Designing a minibinder against a hemerythrin-like protein

An isoleucine lay at the heart of the site, a greasy foothold on a helix that also carried arginine and acidic side chains. It belonged to the target, a hemerythrin-like metal-binding protein from Desulfocurvibacter africanus, and the binder was an 84-residue minibinder that met it with two helices. Every structure and binding verdict here came from computation rather than experiment.

Target sequence: MGKITWCSDFCVGVAEIDAQHERLVSMVNELFRAYMLGREKDVLSDIITGLSDYTAYHFSTEERLMDEHAYPATAEHRLEHREFIDRSIDFLLAYTSSNQEQNLAPVVLDYLEDWLLKHIRGTDVELGEFLRDKGVQ

Starting binder: NLEELEKEMDEVFKLIMALLRELKATVKELIRVRKELKAAGGGSEELKKEIKRLQKKIEEIAKEHKEALKIWLEIYKAIKRANQ

Co-folded model of the target and the binder:
């Protein structure tokens, strides 16, 4: 069982974005399952770096689509992406400066769930509605 | 003027992206060196010094990123005010 149950409520109606959102949710659930099994320190570095890489890739997808279609709220949407990246750097700093004795997984999981759900189900739904109106599938 | 602000915002954004690339590479290098230290039994002073060097580099890159992001936000706000 994952921390986030993927369902149709997360879909914004743009196939590339929805597939990437599903992948992001699966990565959060992977960290959650490792945490529940007491193995989070074995996977935390891989998941944090993988999430960082994949969210940058995902944000670039959304920002490209926003630019291509002249999305009116591009700047506001980019600001949310930069806020997430800034917070992710804080997690990387905490992880890299420790000798892994501090358990960061609960803090990372709480932030990821809260931010990801708000962003996907709010800001990205607005983008998805705009893109569908422009004929993007 | 507005054109100069937009050019500056693009330049800062390019800096932010370069810092993120360097940060990711440095974190991956740190992880690799930590694994090497563990495989060596944890006693290598050379590997311990390299870990400290990489940790300091990561801190410096993260500080530069926060400073660049602050500048980007200030330019964004200035452009928004000029368009009102």

That isoleucine was I89. Nearby on the target, I85, L93 and T96 offered more packing surface, while D53, D86 and D90 paired with binder lysines. A script chose the mutations, and each mutant was built on and compared with the best design so far, the incumbent.

1. My guess, going by the prediction, is that A62I greatly weakens binding. In the binder's second helix, A62 had just grazed target I89 and L93, and with isoleucine there, no reliable complex could be modelled. A branched side chain probably needed more room than the spot offered. The starting design stayed.

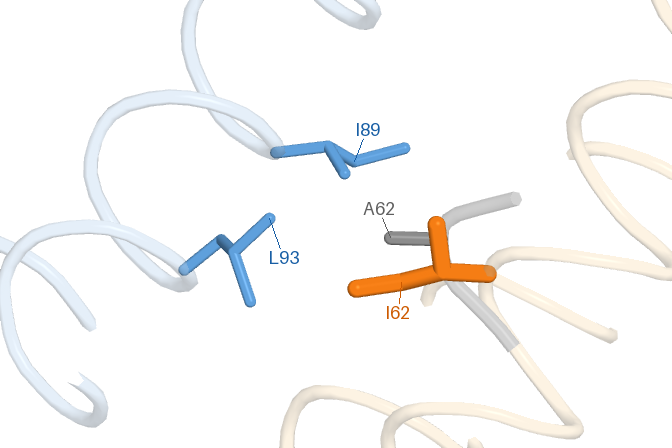
A62I near target I89 and L93, with the old side chain gray, the new one orange and target residues blue. These views use one predicted model apiece and draw its polar contacts as dashes; the discussion ignores those that don't recur across predictions.

2. What L20Y+E59A+H65G produced was far tighter predicted binding. In the first helix, L20 had rested on target I85 and I89; Y20 lay against A56, I85 and S88 and hydrogen-bonded to S88. In the second, A59 mostly withdrew from target L93, while G65 left D86 and only brushed I89. Binder D10 also gained a salt bridge to target R78. Tyrosine plausibly suited a greasy patch with a polar rim, though no mutation was tested alone. All three entered the incumbent.

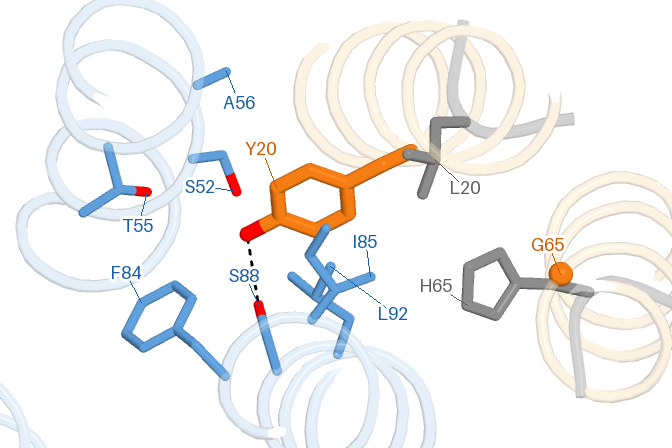
L20Y and H65G, with target residues including A56, I85 and S88.

3. Relative to the incumbent, K24R made the modelled interaction stronger. Both side chains leaned on target S52 and D53 and formed a salt bridge with D53, and arginine actually gave up a contact with A56. Its broad guanidinium group may have met the carboxylate better, but the contacts alone did not explain the gain. R24 was carried forward.

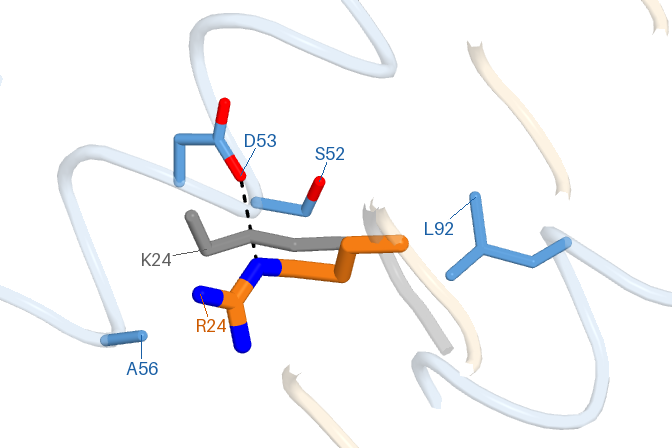
K24R beside target S52, D53 and A56.

4. With I58A+E64Q+L69I, predicted recognition of the target continued about unaltered. All three sat in the second helix. A58 loosened its hold on target T96, and position 64 had no steady partner either way. I69 kept target R82 and D86 but lost I85 and a backbone hydrogen bond to R82. These losses seemed tolerable, and the incumbent stood.

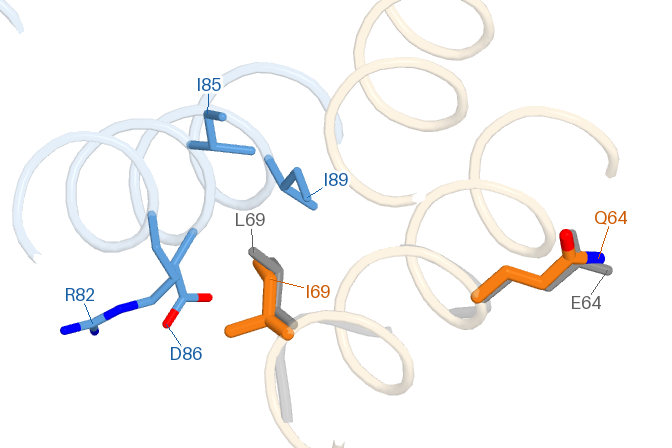
L69I and E64Q, with target R82, I85, D86 and I89.

5. For L30F, binding was expected to stay level with the incumbent. The ring rested on target T96, as leucine had, while binder R34 lost its packing on T96 and its hydrogen bonds to the Y95 and T96 backbone. The extra bulk found no new partner, and L30 remained.

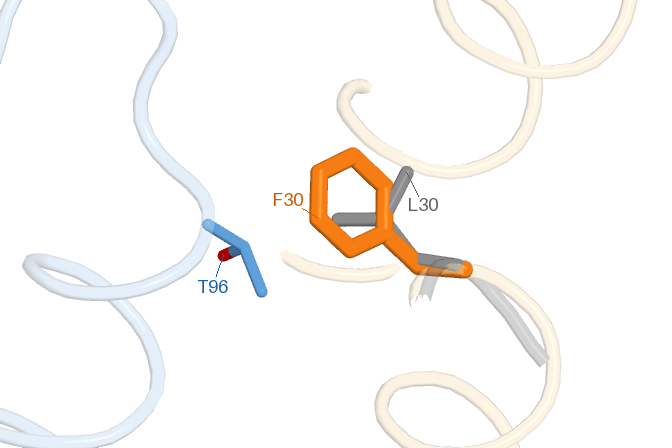
L30F next to target T96.

6. Once the binder acquired K66F+Y76H, the modelled complex was about as stable as before. F66 lay against target D86, I89 and D90 but could not make lysine's salt bridges to the aspartates. Farther along the second helix, H76 kept target A75 and lost L79. New packing by binder M17 and Y20 may have compensated. Neither mutation was kept.

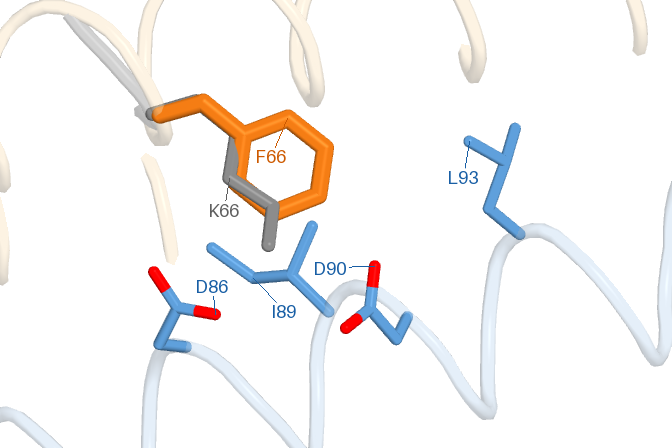
K66F among target D86, I89, D90 and L93.

7. My reading of the prediction is that I31T leaves binding essentially unchanged. Late in the first helix, I31 had nestled against target S45 and Y95, whereas threonine hydrogen-bonded to Y95. This partly polar edge apparently accepted either kind of contact, and I31 stayed.

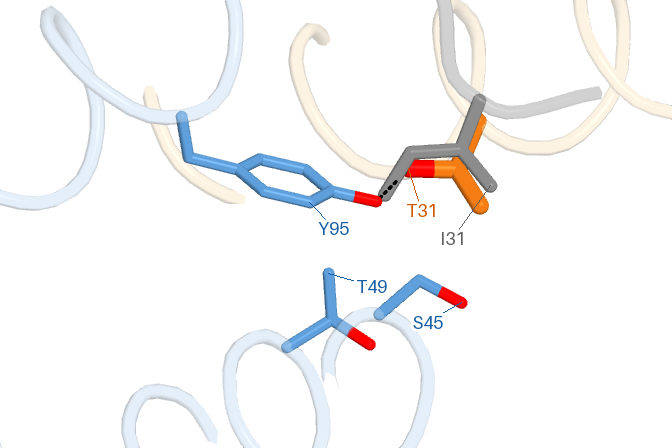
I31T near target S45, T49 and Y95.

8. The computed result of F13L+R34E+L69V was roughly unaltered binding. L13 traded target E63 for R82 while keeping R78, and the shorter V69 held only D86. E34 abandoned arginine's hydrogen bonds to the target backbone at Y95 and T96, as one would expect of a carboxylate facing carbonyls. Together with mutant 5, this suggested those bonds were dispensable. The incumbent stood.

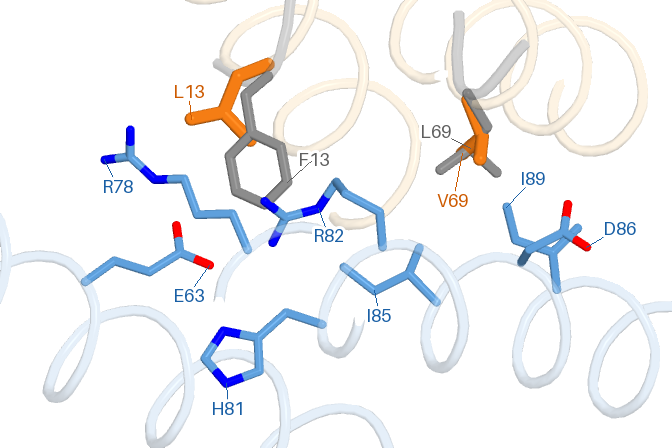
L69V and F13L, with target residues including E63, R78, R82 and D86.

9. Against the incumbent, I31L+W72A made the predicted interaction neither stronger nor weaker. L31 only skimmed target S45 and T49. In the second helix, W72 had covered target R78, L79 and R82, and alanine reached none of them. Binder F13 picked up L79 and R82, perhaps filling in for the missing ring. Both mutations were dropped.

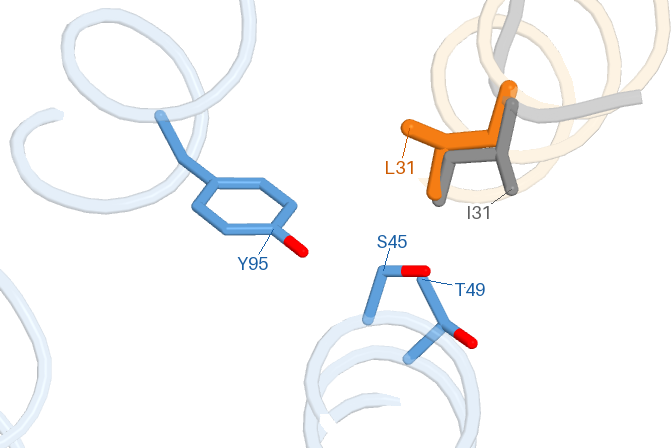
I31L with target S45, T49 and Y95.

10. With K28Q in place, recognition was predicted to carry on much as before. Glutamine preserved this first-helix position's contact with target T49 and replaced the salt bridge to D53 with a hydrogen bond. A neutral donor seemed sufficient, with binder R24 still supplying positive charge. K28 was retained.

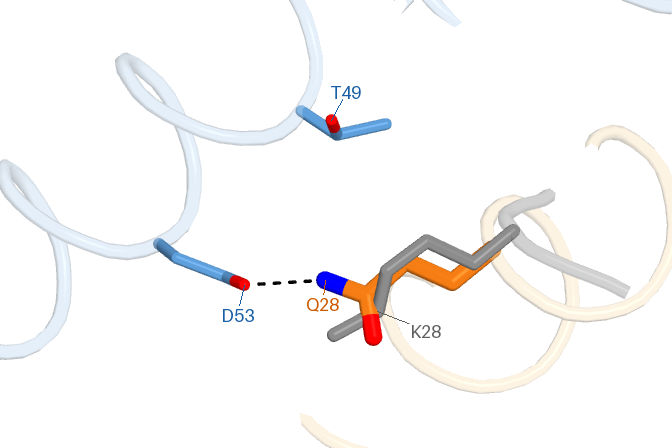
K28Q facing target T49 and D53.

11. For R24Y+K66M, binding was expected to decrease relative to the incumbent. Y24 lay on target S52, D53 and A56 and hydrogen-bonded to D53, but the salt bridges to D53 from binder positions 24 and 28 both vanished. M66 kept only target I89, losing D86 and D90. Since mutant 6 had tolerated an uncharged residue at 66, D53 was the likelier trouble spot. The pair was discarded.

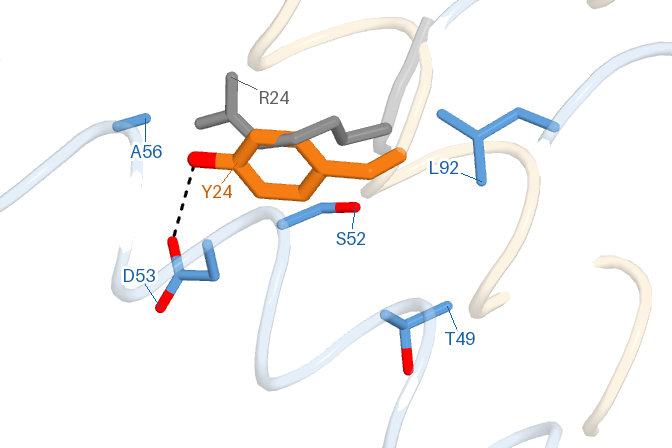
R24Y with target residues including S52, D53 and A56.

12. Given K66A alone, the computed complex was about as stable as before. Alanine surrendered all of lysine's contacts, including the salt bridges to target D86 and D90. Exposed ion pairs often earn little because water competes for both partners, which may have applied here. K66 stayed, though the result pointed further toward position 24 as the problem in mutant 11.

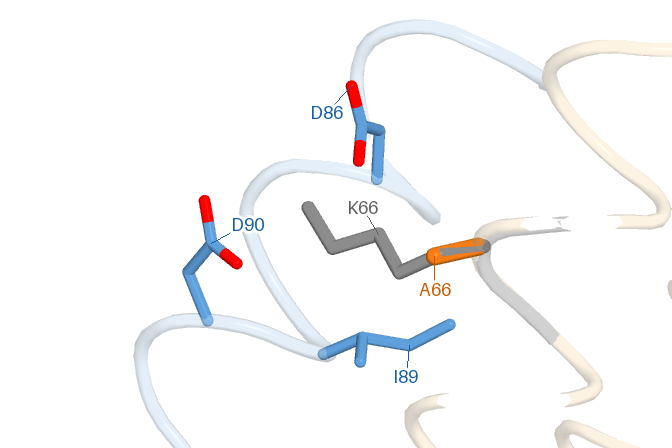
K66A opposite target D86, I89 and D90.

13. My guess from the modelling is that L23M+R34S leaves binding about where it was. In the first helix, flexible M23 kept leucine's contacts with target I89 and L92 and added L93, while short S34 lost touch with the target. Either hydrophobic residue seemed to suit that greasy patch. The incumbent stood.

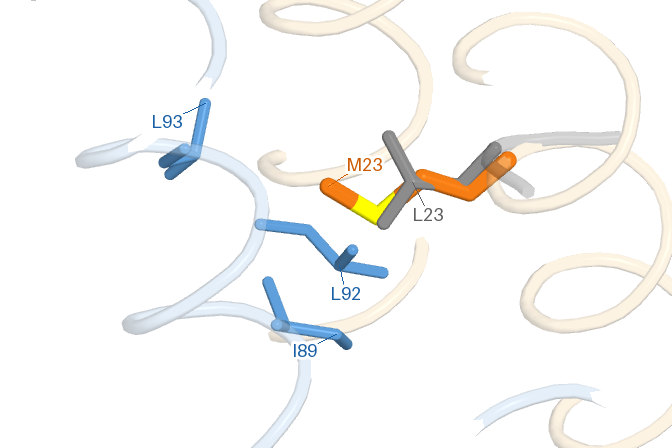
L23M against target I89, L92 and L93.

14. What came of F13D+L69F was tighter predicted binding. F13 had rested on target E63 and R78; D13 instead formed a salt bridge with R82. From the other helix, F69 kept target R82 and D86 and gained E83, giving up I85 and the backbone hydrogen bond. Binder M17 settled onto target R82 and I85, while D10 lost its bridge to R78. Surrounding R82 with an opposite charge and nonpolar packing plausibly helped, but the mutations' shares could not be separated. Both joined the incumbent.

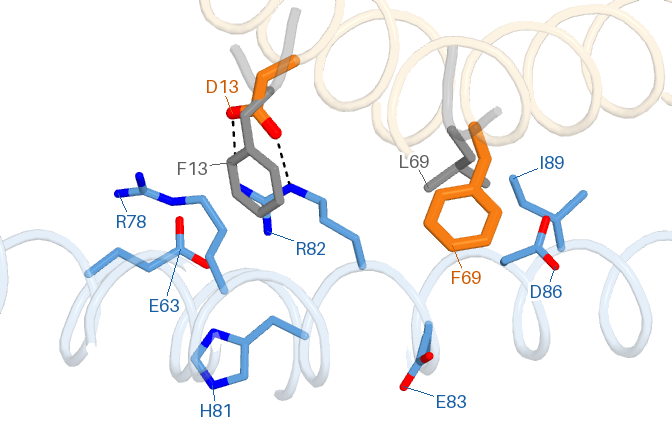
L69F and F13D, with target residues including R78, R82, E83 and D86.

15. Compared with the incumbent, F69Y made the modelled interaction neither stronger nor weaker. Tyrosine covered the same target residues, R82, E83 and D86, and its hydroxyl found no steady hydrogen bond. The two rings appeared interchangeable, and F69 remained.

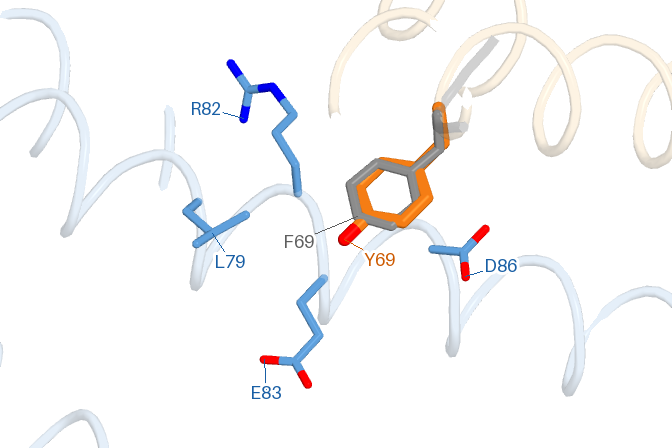
F69Y over target L79, R82, E83 and D86.

16. Under L30F+I58L+K80N, predicted recognition continued largely unaltered. F30 and L58 both stayed on target T96, although L58 lost L93. Near the binder's C-terminus, K80 had only grazed target E76, and asparagine made no lasting contact. These looked like modest changes at the margins, and none was kept.

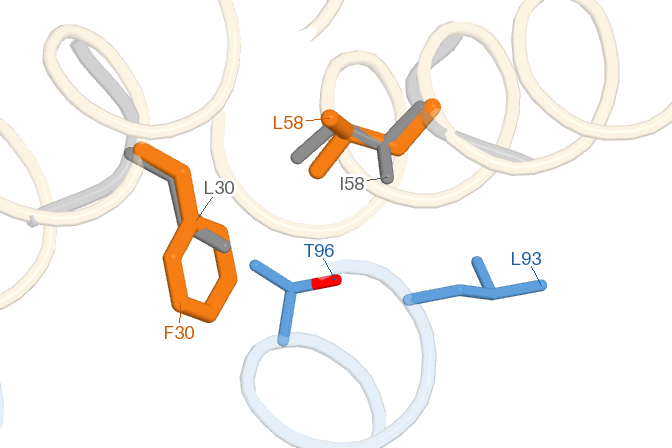
I58L and L30F around target L93 and T96.

17. With E3P+K28L+Y76A, binding was expected to fall below the incumbent's. Position 3 had no steady target contact, though proline can disturb a helix. L28 kept target T49 but, unlike lysine or glutamine, offered D53 no polar partner. A76 lost target A75 and L79, and binder Y20 lost its hydrogen bond to target S88. Any of these could have contributed, and the set was discarded.

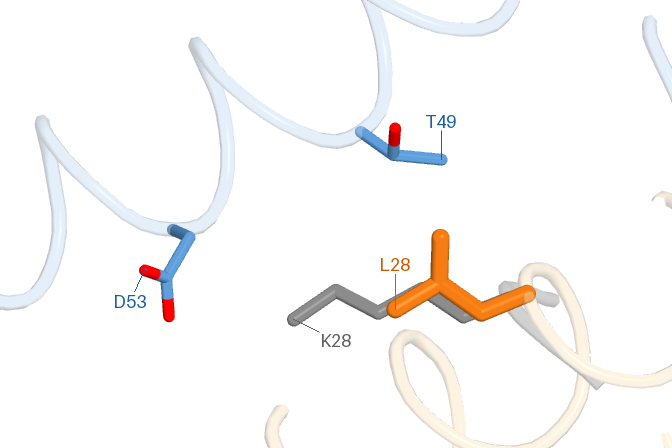
K28L beside target T49 and D53.

18. When the binder took on I31L+W72Y, the predicted complex was about as stable as before. L31 held target S45 but lost Y95, and the smaller ring of Y72 held L79 and R82 but lost R78. New salt bridges, from binder K35 to target D46 and binder K38 to target E40, brought no net gain. The incumbent stood.

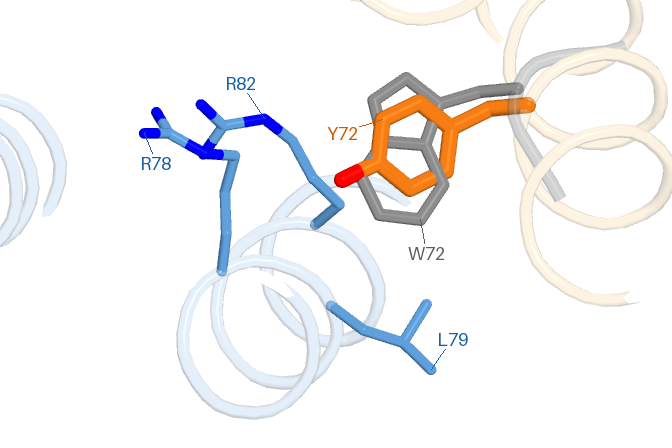
W72Y against target R78, L79 and R82.

The best design overall was mutant 14, carrying F13D+L20Y+K24R+E59A+H65G+L69F. It was predicted to bind far better than the start, with a confidently modelled interface.

Final binder: NLEELEKEMDEVDKLIMALYRELRATVKELIRVRKELKAAGGGSEELKKEIKRLQKKIAEIAKEGKEAFKIWLEIYKAIKRANQ

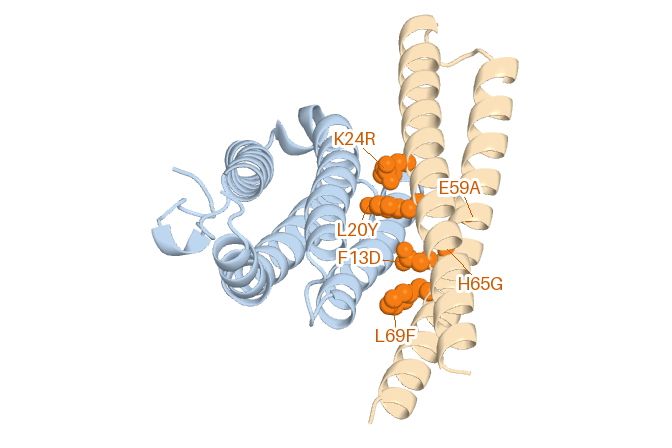
The whole final complex, with the target pale blue, the binder pale orange and side chains that differ from the start as orange spheres.

For this target, the predictions favored a hydrophobic center with well-placed polar partners around it. Binder M17, Y20, L23 and V27 covered target I85, I89, L92 and T96, with Y20 also hydrogen-bonding to S88. Tyrosine at 20 arrived together with small residues at 59 and 65, so the evidence supported them as a set.

On one flank, the predictions preferred arginine at binder position 24, facing target D53, and accepted lysine or glutamine at 28. On the other, they favored aspartate at 13 combined with an aromatic ring at 69, both engaging target R82. Binder positions 30, 31, 34, 58, 66 and 72 were more forgiving.

The clearest thing to avoid was bulk at binder position 62, where isoleucine in place of alanine undid the modelled complex. Stripping target D53 of its charged or polar partners also looked risky, although both mutants with that problem and weaker predicted binding carried other mutations too.